# A nanobody against a Sphingomonas adhesin E-like protein

The starting design is a 120-residue nanobody that sits across strands and loops of its target, a surface-adhesin protein E-like domain-containing protein from an unclassified Sphingomonas.

Target sequence: MLMVAQDDNPWRKVATADTGAIWSVRANDLANEGEMNPVFWATADYSADRTVRVRSSKRRFAIDCAAATYQVLANIDYDPQGNVVDSTNEAANRYRHRPIAPETIGEELAKAACPTGKYGG

Starting design: EVQLVESGGGLVQPGGSLRLSCTTSTSFFDLLVMGWYRQAPGKQRELVASIFIGGGTEYADSMKGRFTISRDNARNTVFLEMNNLTTEDTAVYYCNALPDPVFFPSGTYWGQGTQVTVSS

In silico complex, binder last:
């Protein structure tokens, strides 16, 4: 029996922003395909995005698929060397429910995280 | 849409201080990376300072120690405290918001600028 790698929680690309940032979700956070209130990590790779001065970000989202709202539970920004240059804590953002606007990366994340056909309803 | 309104510019003597303010109307202010840029006549617009959503700051090397960026999320306002000003700080200062594409369609938002003049 071969050893199974312990880092088999891959990032799944969801969208590329108009500015070039690549947004991905952590696949195993979304393993329950019926979940109407998913909580998951997403990452942004800014290497091709000249409007952003950090290299990458990780964000933790909670989505209410029926209400079409989300919360940003955490945000961590990294420089090109992988050092943390900014971070928020989860408690500070817990009650900020925000509507998901059309034609945004937030809409693409919601479509990827919510059960098929259940986003917004 | 993010609307940015700067204030606090004016005429000041060398060695003086000014506090610039920039207020926004968006309920998403606490998720905007905010910044101050400046442009002197005949020069390119340059970064002065940035403040990230978690409060981390970044300064251009030449401004470090004299300028302080801060934010008040309750008032949707970002500030630039400028101390020990010299004639070389004379410029139009612009507030900038880097909108998060998660919340907004792509774009970068700029204020109209506020003039800072350092002269005897």
């Amino acid at each position: 029996m071969l050893m199974v790698a312990q880092d088999d929680n891959p990032w799944r690309k969801v969208a590329t922003a108009d500015t070039g940032a690549i947004w991905s979700v952590r696949a195993n956070d979304l393993a329950n395909e019926g979940e109407m209130n998913p909580v998951f990590w997403a990452t942004a790779d800014y290497s091709a995005d000249r409007t952003v001065r950090v290299r990458s970000s990780k964000r933790r989202f909670a989505i209410d698929c029926a209400a079409a709202t989300y919360q940003v539970l955490a945000n961590i920004d990294y420089d090109p060397q992988g050092n943390v240059v900014d971070s928020t804590n989860e408690a500070a953002n817990r009650y900020r429910h925000r509507p998901i606007a059309p034609e945004t990366i937030g809409e693409e994340l919601a479509k990827a995280a919510c059960p098929t056909g259940k986003y917004g309803g | 849409e993010v609307q940015l309104v700067e204030s606090g510019g004016g005429l000041v003597q060398p060695g003086g201080s000014l506090r610039l303010s920039c207020t926004t109307s968006t309920s998403f202010f606490d998720l905007l990376v905010m910044g101050w840029y400046r442009q002197a006549p005949g020069k390119q617009r340059e970064l002065v300072a940035s403040i990230f959503i978690g409060g981390g700051t970044e300064y251009a090397d030449s401004m470090k120690g004299r300028f302080t960026i801060s934010r008040d999320n309750a008032r949707n306002t970002v500030f630039l405290e400028m101390n020990n000003l010299t004639t070389e700080d004379t410029a139009v200062y612009y507030c900038n918001a880097l909108p998060d594409p998660v919340f907004f369609p792509s774009g970068t938002y700029w204020g109209q600028g506020t003039q800072v003049t350092v002269s005897s």

Numbering runs sequentially along each chain and follows no antibody scheme. In the binder's CDR1, Asp30 forms a salt bridge with target Arg98. In CDR2, the backbone of Gly54, Gly55 and Gly56 hydrogen-bonds to target Asp86. In CDR3, Asp100 pairs with target Arg59, while Val102 nestles among target Trp23, Phe61, Tyr70 and Ile105.

Each candidate makes one or more swaps in the incumbent, the best binder so far, and is compared with it. Every structure, gain, loss and tie here is a computed estimate rather than a measurement.

## CDR1 and CDR3 at the target's loop and helix

Would one expect Asp30Tyr+Pro101Leu to bind less well than the incumbent?

Prediction: Yes, far less well. In the incumbent, Asp30 pairs with target Arg98, and Pro101 lies against target Ile105, sharing a backbone hydrogen bond. The candidate cannot be placed reliably on the target. Losing either the negative charge or proline's rigidity could be responsible.

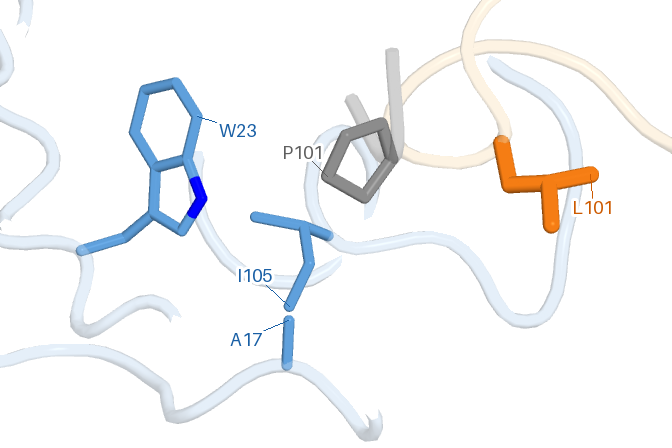
Pro101Leu near target Ala17, Trp23 and Ile105, with the old side chain gray, the new one orange and target residues blue. Dashes in these pictures mark polar contacts in a single prediction; the discussion ignores those that don't recur across predictions.

## CDR2 along the target's strands

Does Gly54Thr raise binding?

Prediction: It doesn't; it lowers it sharply. Binder Gly54 offers its backbone to target Asp86, and with threonine no dependable arrangement emerges. The loop may need a backbone shape, or a close approach, that a branched side chain prevents.

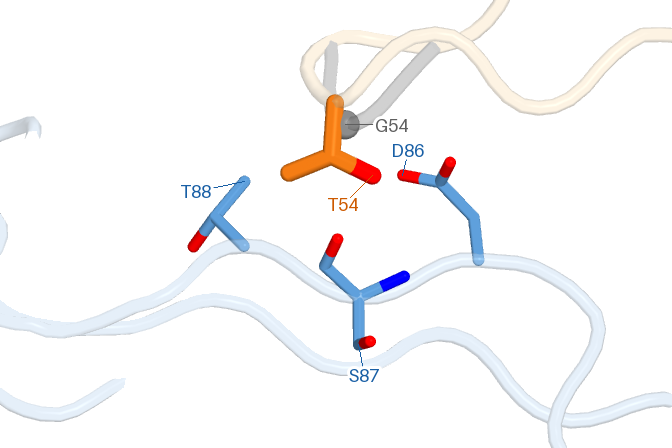
Gly54Thr laid onto the earlier design's pose, beside target Asp86, Ser87 and Thr88.

After Gly54Arg+Gly55Arg, does the binder attach better than before?

Prediction: No, it attaches less well. Both glycines bond to target Asp86 through their backbones, whereas the arginines' contacts are uncertain. Positive charge near an aspartate sounds attractive, but a compact, flexible loop seems to matter more.

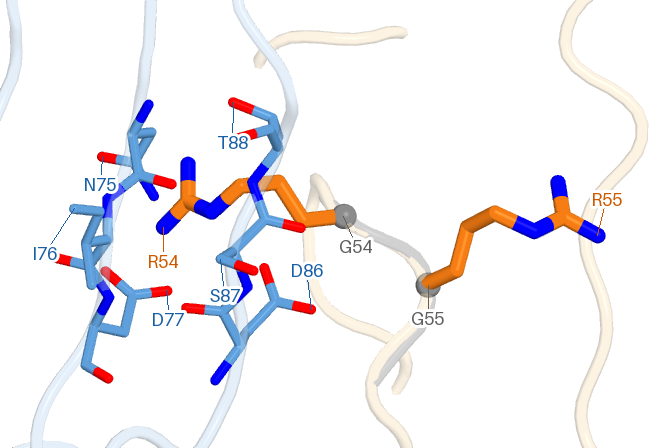
Gly54Arg+Gly55Arg laid onto the earlier design's pose, near target Asn75, Asp77, Asp86 and Thr88.

Is binding better after Ile53Leu+Gly54Asn, or not?

Prediction: Not better; it is worse. The incumbent rests Ile53 on target Asn75 and Thr88 and bonds Gly54 to target Asp86; the candidate's placement is unclear. Leucine's effect cannot be separated out, but threonine, arginine and asparagine at binder position 54 all accompany losses, suggesting a need for glycine.

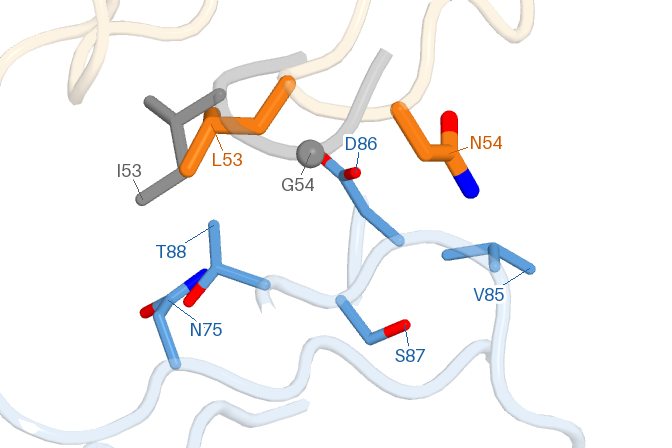
Ile53Leu+Gly54Asn beside target Asn75, Asp86 and Thr88.

## Around target Arg59 and Arg53

Should Ile53Arg+Phe103Tyr+Phe104Ser be expected to weaken binding?

Prediction: No, binding is comparable, and the starting design stays. Binder Arg53 gains a salt bridge with target Asp77 but approaches the like-charged target Arg59. Binder Tyr103 keeps the contacts with target Tyr70 and Val72, trading the one with Arg98 for a hydrogen bond to Arg59. Binder position 104 only grazes target Thr104 either way.

Elsewhere, binder Leu98 leaves target Thr51 and Val52, and binder Val102 loses its backbone bond to target Tyr70. Gains and losses plausibly cancel.

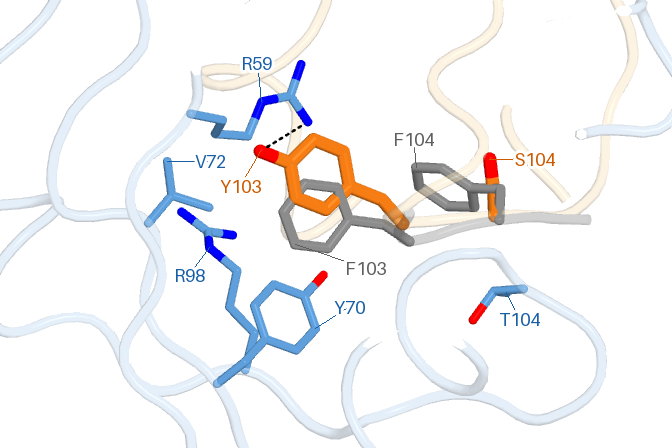
Phe103Tyr+Phe104Ser with target Arg59, Tyr70, Val72, Arg98 and Thr104.

Does Leu98Met strengthen binding?

Prediction: It does, and this candidate becomes the incumbent. Leucine touches target Thr51 and Val52, methionine only Val52. However, binder Tyr37 and Ser50 gain hydrogen bonds to target Arg53, and binder Leu31 meets target Val72. Binder Phe103 and Ser106 let go of target Arg98 and Asp18, respectively. The flexible, unbranched methionine may let the surfaces settle together differently.

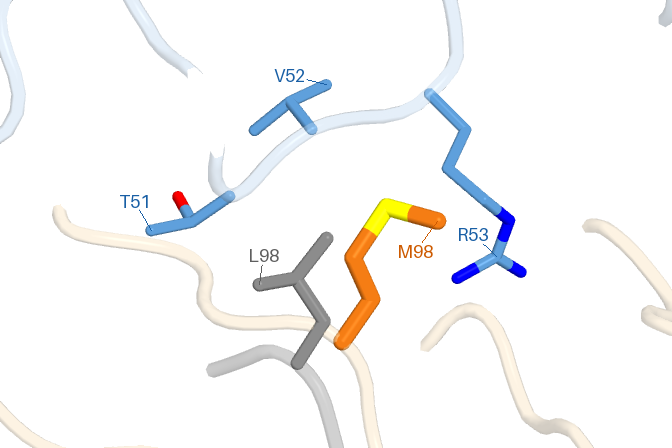
Leu98Met beside target Thr51, Val52 and Arg53.

## CDR1 and the aromatic ring of CDR2

With Asp30Glu+Phe52Val+Met98Gln, does the binder attach better?

Prediction: No, far less well. In the incumbent, Asp30 bridges target Arg96 and Arg98, Phe52 lies on target Val54 and Asp86, and Met98 touches target Val52. The candidate has no trustworthy fit. Its charge is preserved, but the longer acid, the missing ring or the polar glutamine could each hurt.

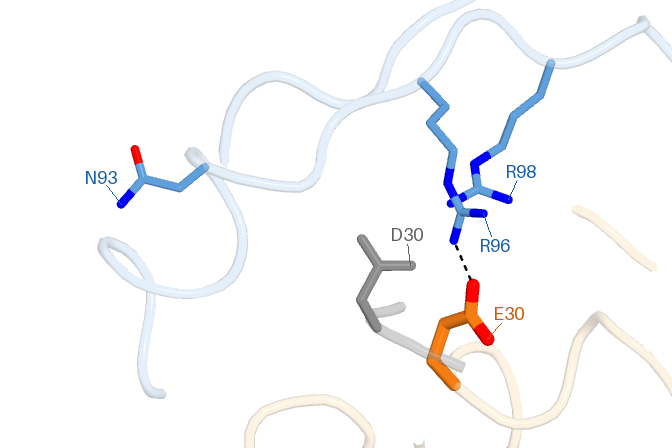
Asp30Glu near target Asn93, Arg96 and Arg98.

Is binding improved by Phe28Asn+Asp30Trp+Phe52Met, or not?

Prediction: It is not; it is much worse. The swaps remove the ring and the acid that meet target Arg98, along with the ring on target Val54 and Asp86. What the replacements touch is uncertain. Binder positions 30 and 52 again change together, so neither can be singled out.

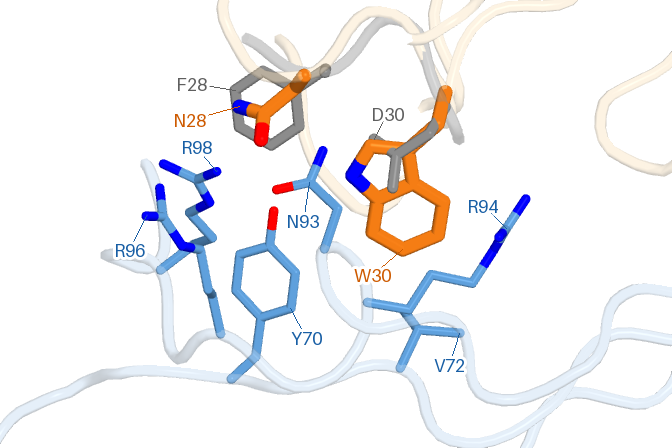
Phe28Asn+Asp30Trp near target Tyr70, Val72, Arg96 and Arg98.

## CDR2 between target Arg53 and Arg59

Would one anticipate weaker binding from Ile53Arg+Glu58Asp+Met98Ile?

Prediction: Yes, weaker binding is anticipated. Binder position 53 exchanges packing against target Asn75 and Thr88 for a hydrogen bond to Asn75, bringing positive charge near target Arg59. Binder Asp58 forms a salt bridge with target Arg53, which glutamate only brushed. Binder Ile98 skims target Thr51 instead of resting on Val52.

The contacts gained with Leu98Met disappear, although binder Phe103 regains target Arg98. Those losses and the repulsion may outweigh the new bridge.

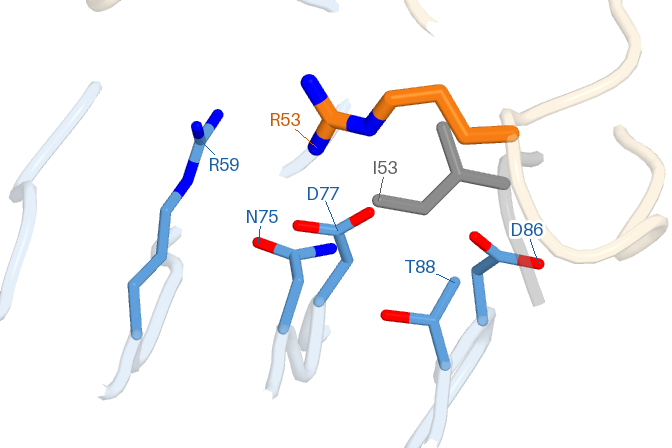
Ile53Arg among target Arg59, Asn75, Asp77, Asp86 and Thr88.

Does Ser50Gln+Phe52Tyr+Ile53Tyr raise binding?

Prediction: It does, and all three swaps carry forward. Where binder Ser50 bonded to target Arg53, the longer glutamine reaches the backbone of target Thr51 and Arg53. Binder Tyr52 keeps phenylalanine's packing, adds target Val85, and hydrogen-bonds to the backbone of target Arg53 and Val54. Binder Tyr53 gives up target Asn75 and Thr88 for hydrogen bonds to target Arg59 and, through backbone, Asp86.

Binder Glu58 now lies against target Arg53 and Val85, near the like-charged Asp79, while binder Phe28, Leu31 and Tyr37 lose contacts. The new hydrogen bonds probably more than compensate, though no swap earns the credit alone.

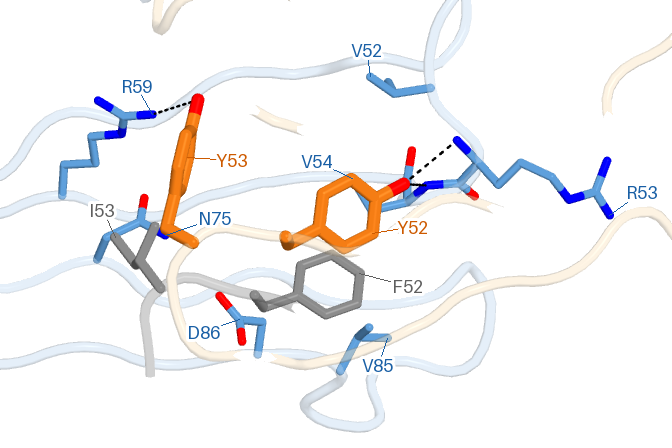
Phe52Tyr+Ile53Tyr with target Arg53, Val54, Arg59, Val85 and Asp86.

## The hydrophobic pocket and its neighbours

Does the binder hold the target better after Val102Leu?

Prediction: No, it holds far less well. Binder Val102 fits among target Trp23, Arg59, Phe61, Tyr70 and Ile105, with backbone bonds to target Tyr70 and Gly106. Leucine yields no reliable complex. It is also hydrophobic, so its extra length and different branching probably misfit a snug pocket.

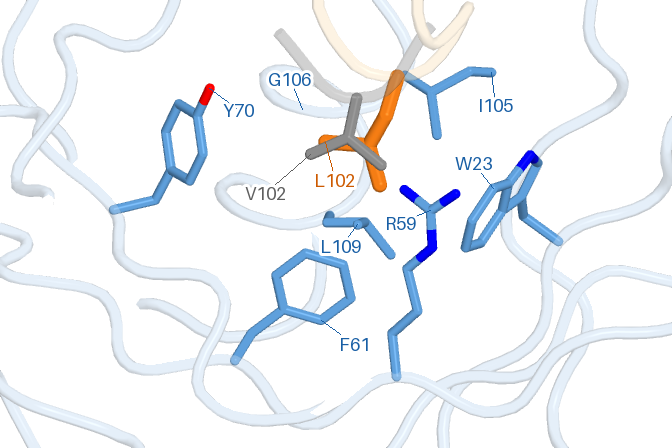
Val102Leu among target Trp23, Arg59, Phe61, Tyr70 and Ile105.

Is binding better with Leu31Trp+Tyr52Phe, or not?

Prediction: Not better; far worse. Binder Leu31 scarcely reaches target Arg98, whereas tryptophan lies against target Val72 and Asn75. Binder Phe52 retains the ring's packing but loses the bonds to the backbone of target Arg53 and Val54. The missing hydroxyl is a plausible cause, though tryptophan's bulk may contribute.

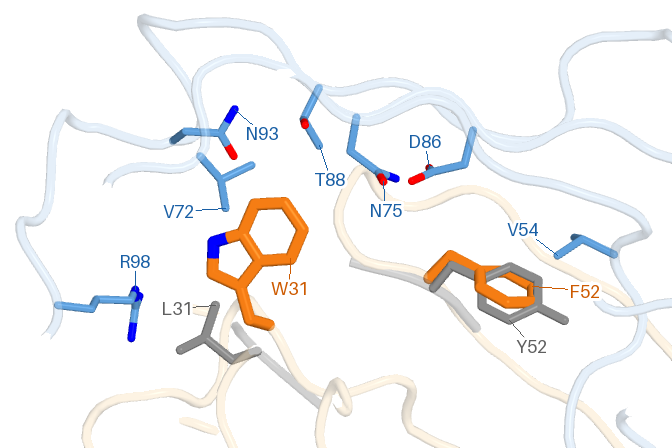
Leu31Trp+Tyr52Phe with target Val54, Val72, Asn75, Asp86 and Arg98.

## The target's Thr51 loop and Arg59 strand

Would one expect Tyr59Phe+Met98Ile to bind less well than the incumbent?

Prediction: No; better binding is expected, and both swaps are kept. Binder position 59 retains its backbone bond to target Arg53, and isoleucine touches target Thr51, as methionine does in the incumbent. These unchanged contacts do not explain the gain. Met98Ile also appeared in a losing candidate, so its own contribution is unclear.

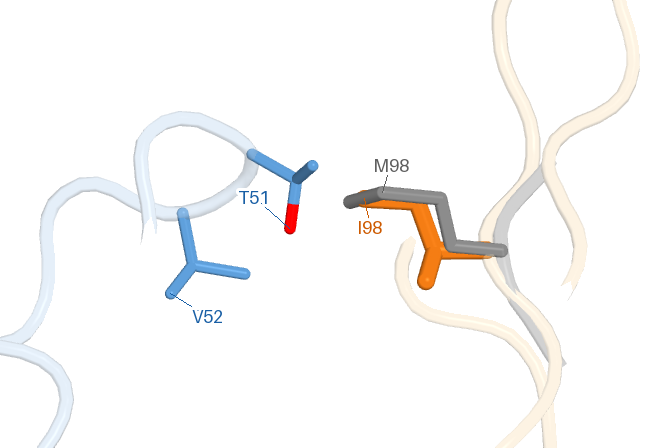
Met98Ile beside target Thr51 and Val52.

Does Asp100Asn increase binding?

Prediction: It doesn't; it lowers it greatly. Binder Asp100 forms a salt bridge with target Arg59, and the asparagine version has no convincing placement. Because asparagine is nearly the same size but neutral, the charge appears to be what counts.

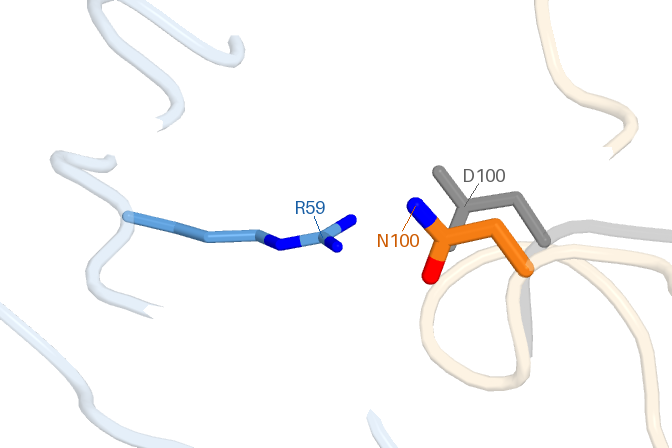
Asp100Asn beside target Arg59.

After Gln50Ser+Tyr52Phe, does the binder attach more firmly?

Prediction: No, far less firmly. Binder Ser50 finds no lasting partner in place of glutamine's bonds to target Thr51 and Arg53. Binder Phe52 rests on target Val54, Val85 and Asp86 but lacks tyrosine's bonds to the target backbone.

Binder Tyr53 also loses its bond to target Arg59, and binder Asp61 its salt bridge with target Arg53, although binder Glu58 escapes target Asp79. Both candidates containing Tyr52Phe fare badly, which implicates the hydroxyl without isolating it.

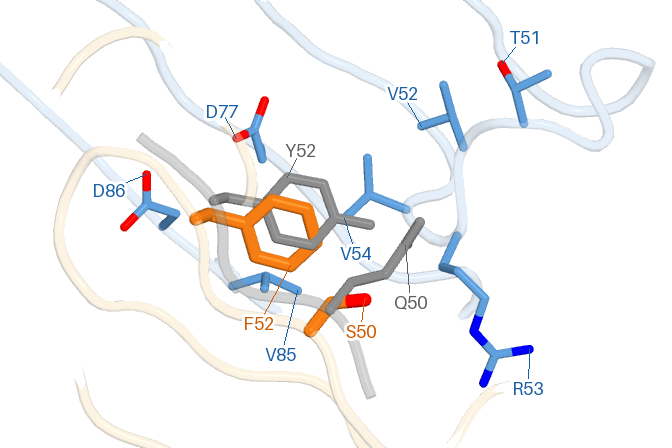
Gln50Ser+Tyr52Phe with target Thr51, Arg53, Val54, Val85 and Asp86.

## The whole interface

The best design overall carries Ser50Gln+Phe52Tyr+Ile53Tyr+Tyr59Phe+Leu98Ile relative to the start, and is predicted to bind far better.

Final design: EVQLVESGGGLVQPGGSLRLSCTTSTSFFDLLVMGWYRQAPGKQRELVAQIYYGGGTEFADSMKGRFTISRDNARNTVFLEMNNLTTEDTAVYYCNAIPDPVFFPSGTYWGQGTQVTVSS

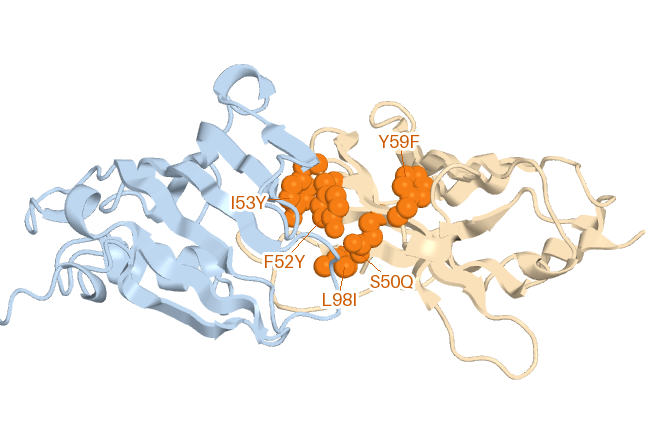
The final complex, with the target pale blue, the binder pale orange and side chains that differ from the start as orange spheres.

In the binder's CDR3, the predictions favor a negative Asp100 facing target Arg59 and a compact Val102 in the aromatic pocket. Binder position 98 is hydrophobic in every incumbent, ending as isoleucine alongside Phe59. Keeping binder Asp30 looks prudent, though it is never changed alone.

In CDR2, they favor side chains that reach the target backbone from Thr51 to Val54, as binder Gln50 and Tyr52 do, together with binder Tyr53 bonding to target Arg59 and a glycine stretch against target Asp86.

They argue against adding a side chain at binder position 54, lengthening Val102, neutralizing Asp100 and, less directly, removing Tyr52's hydroxyl. Against this target, even conservative-looking swaps can carry a large predicted cost.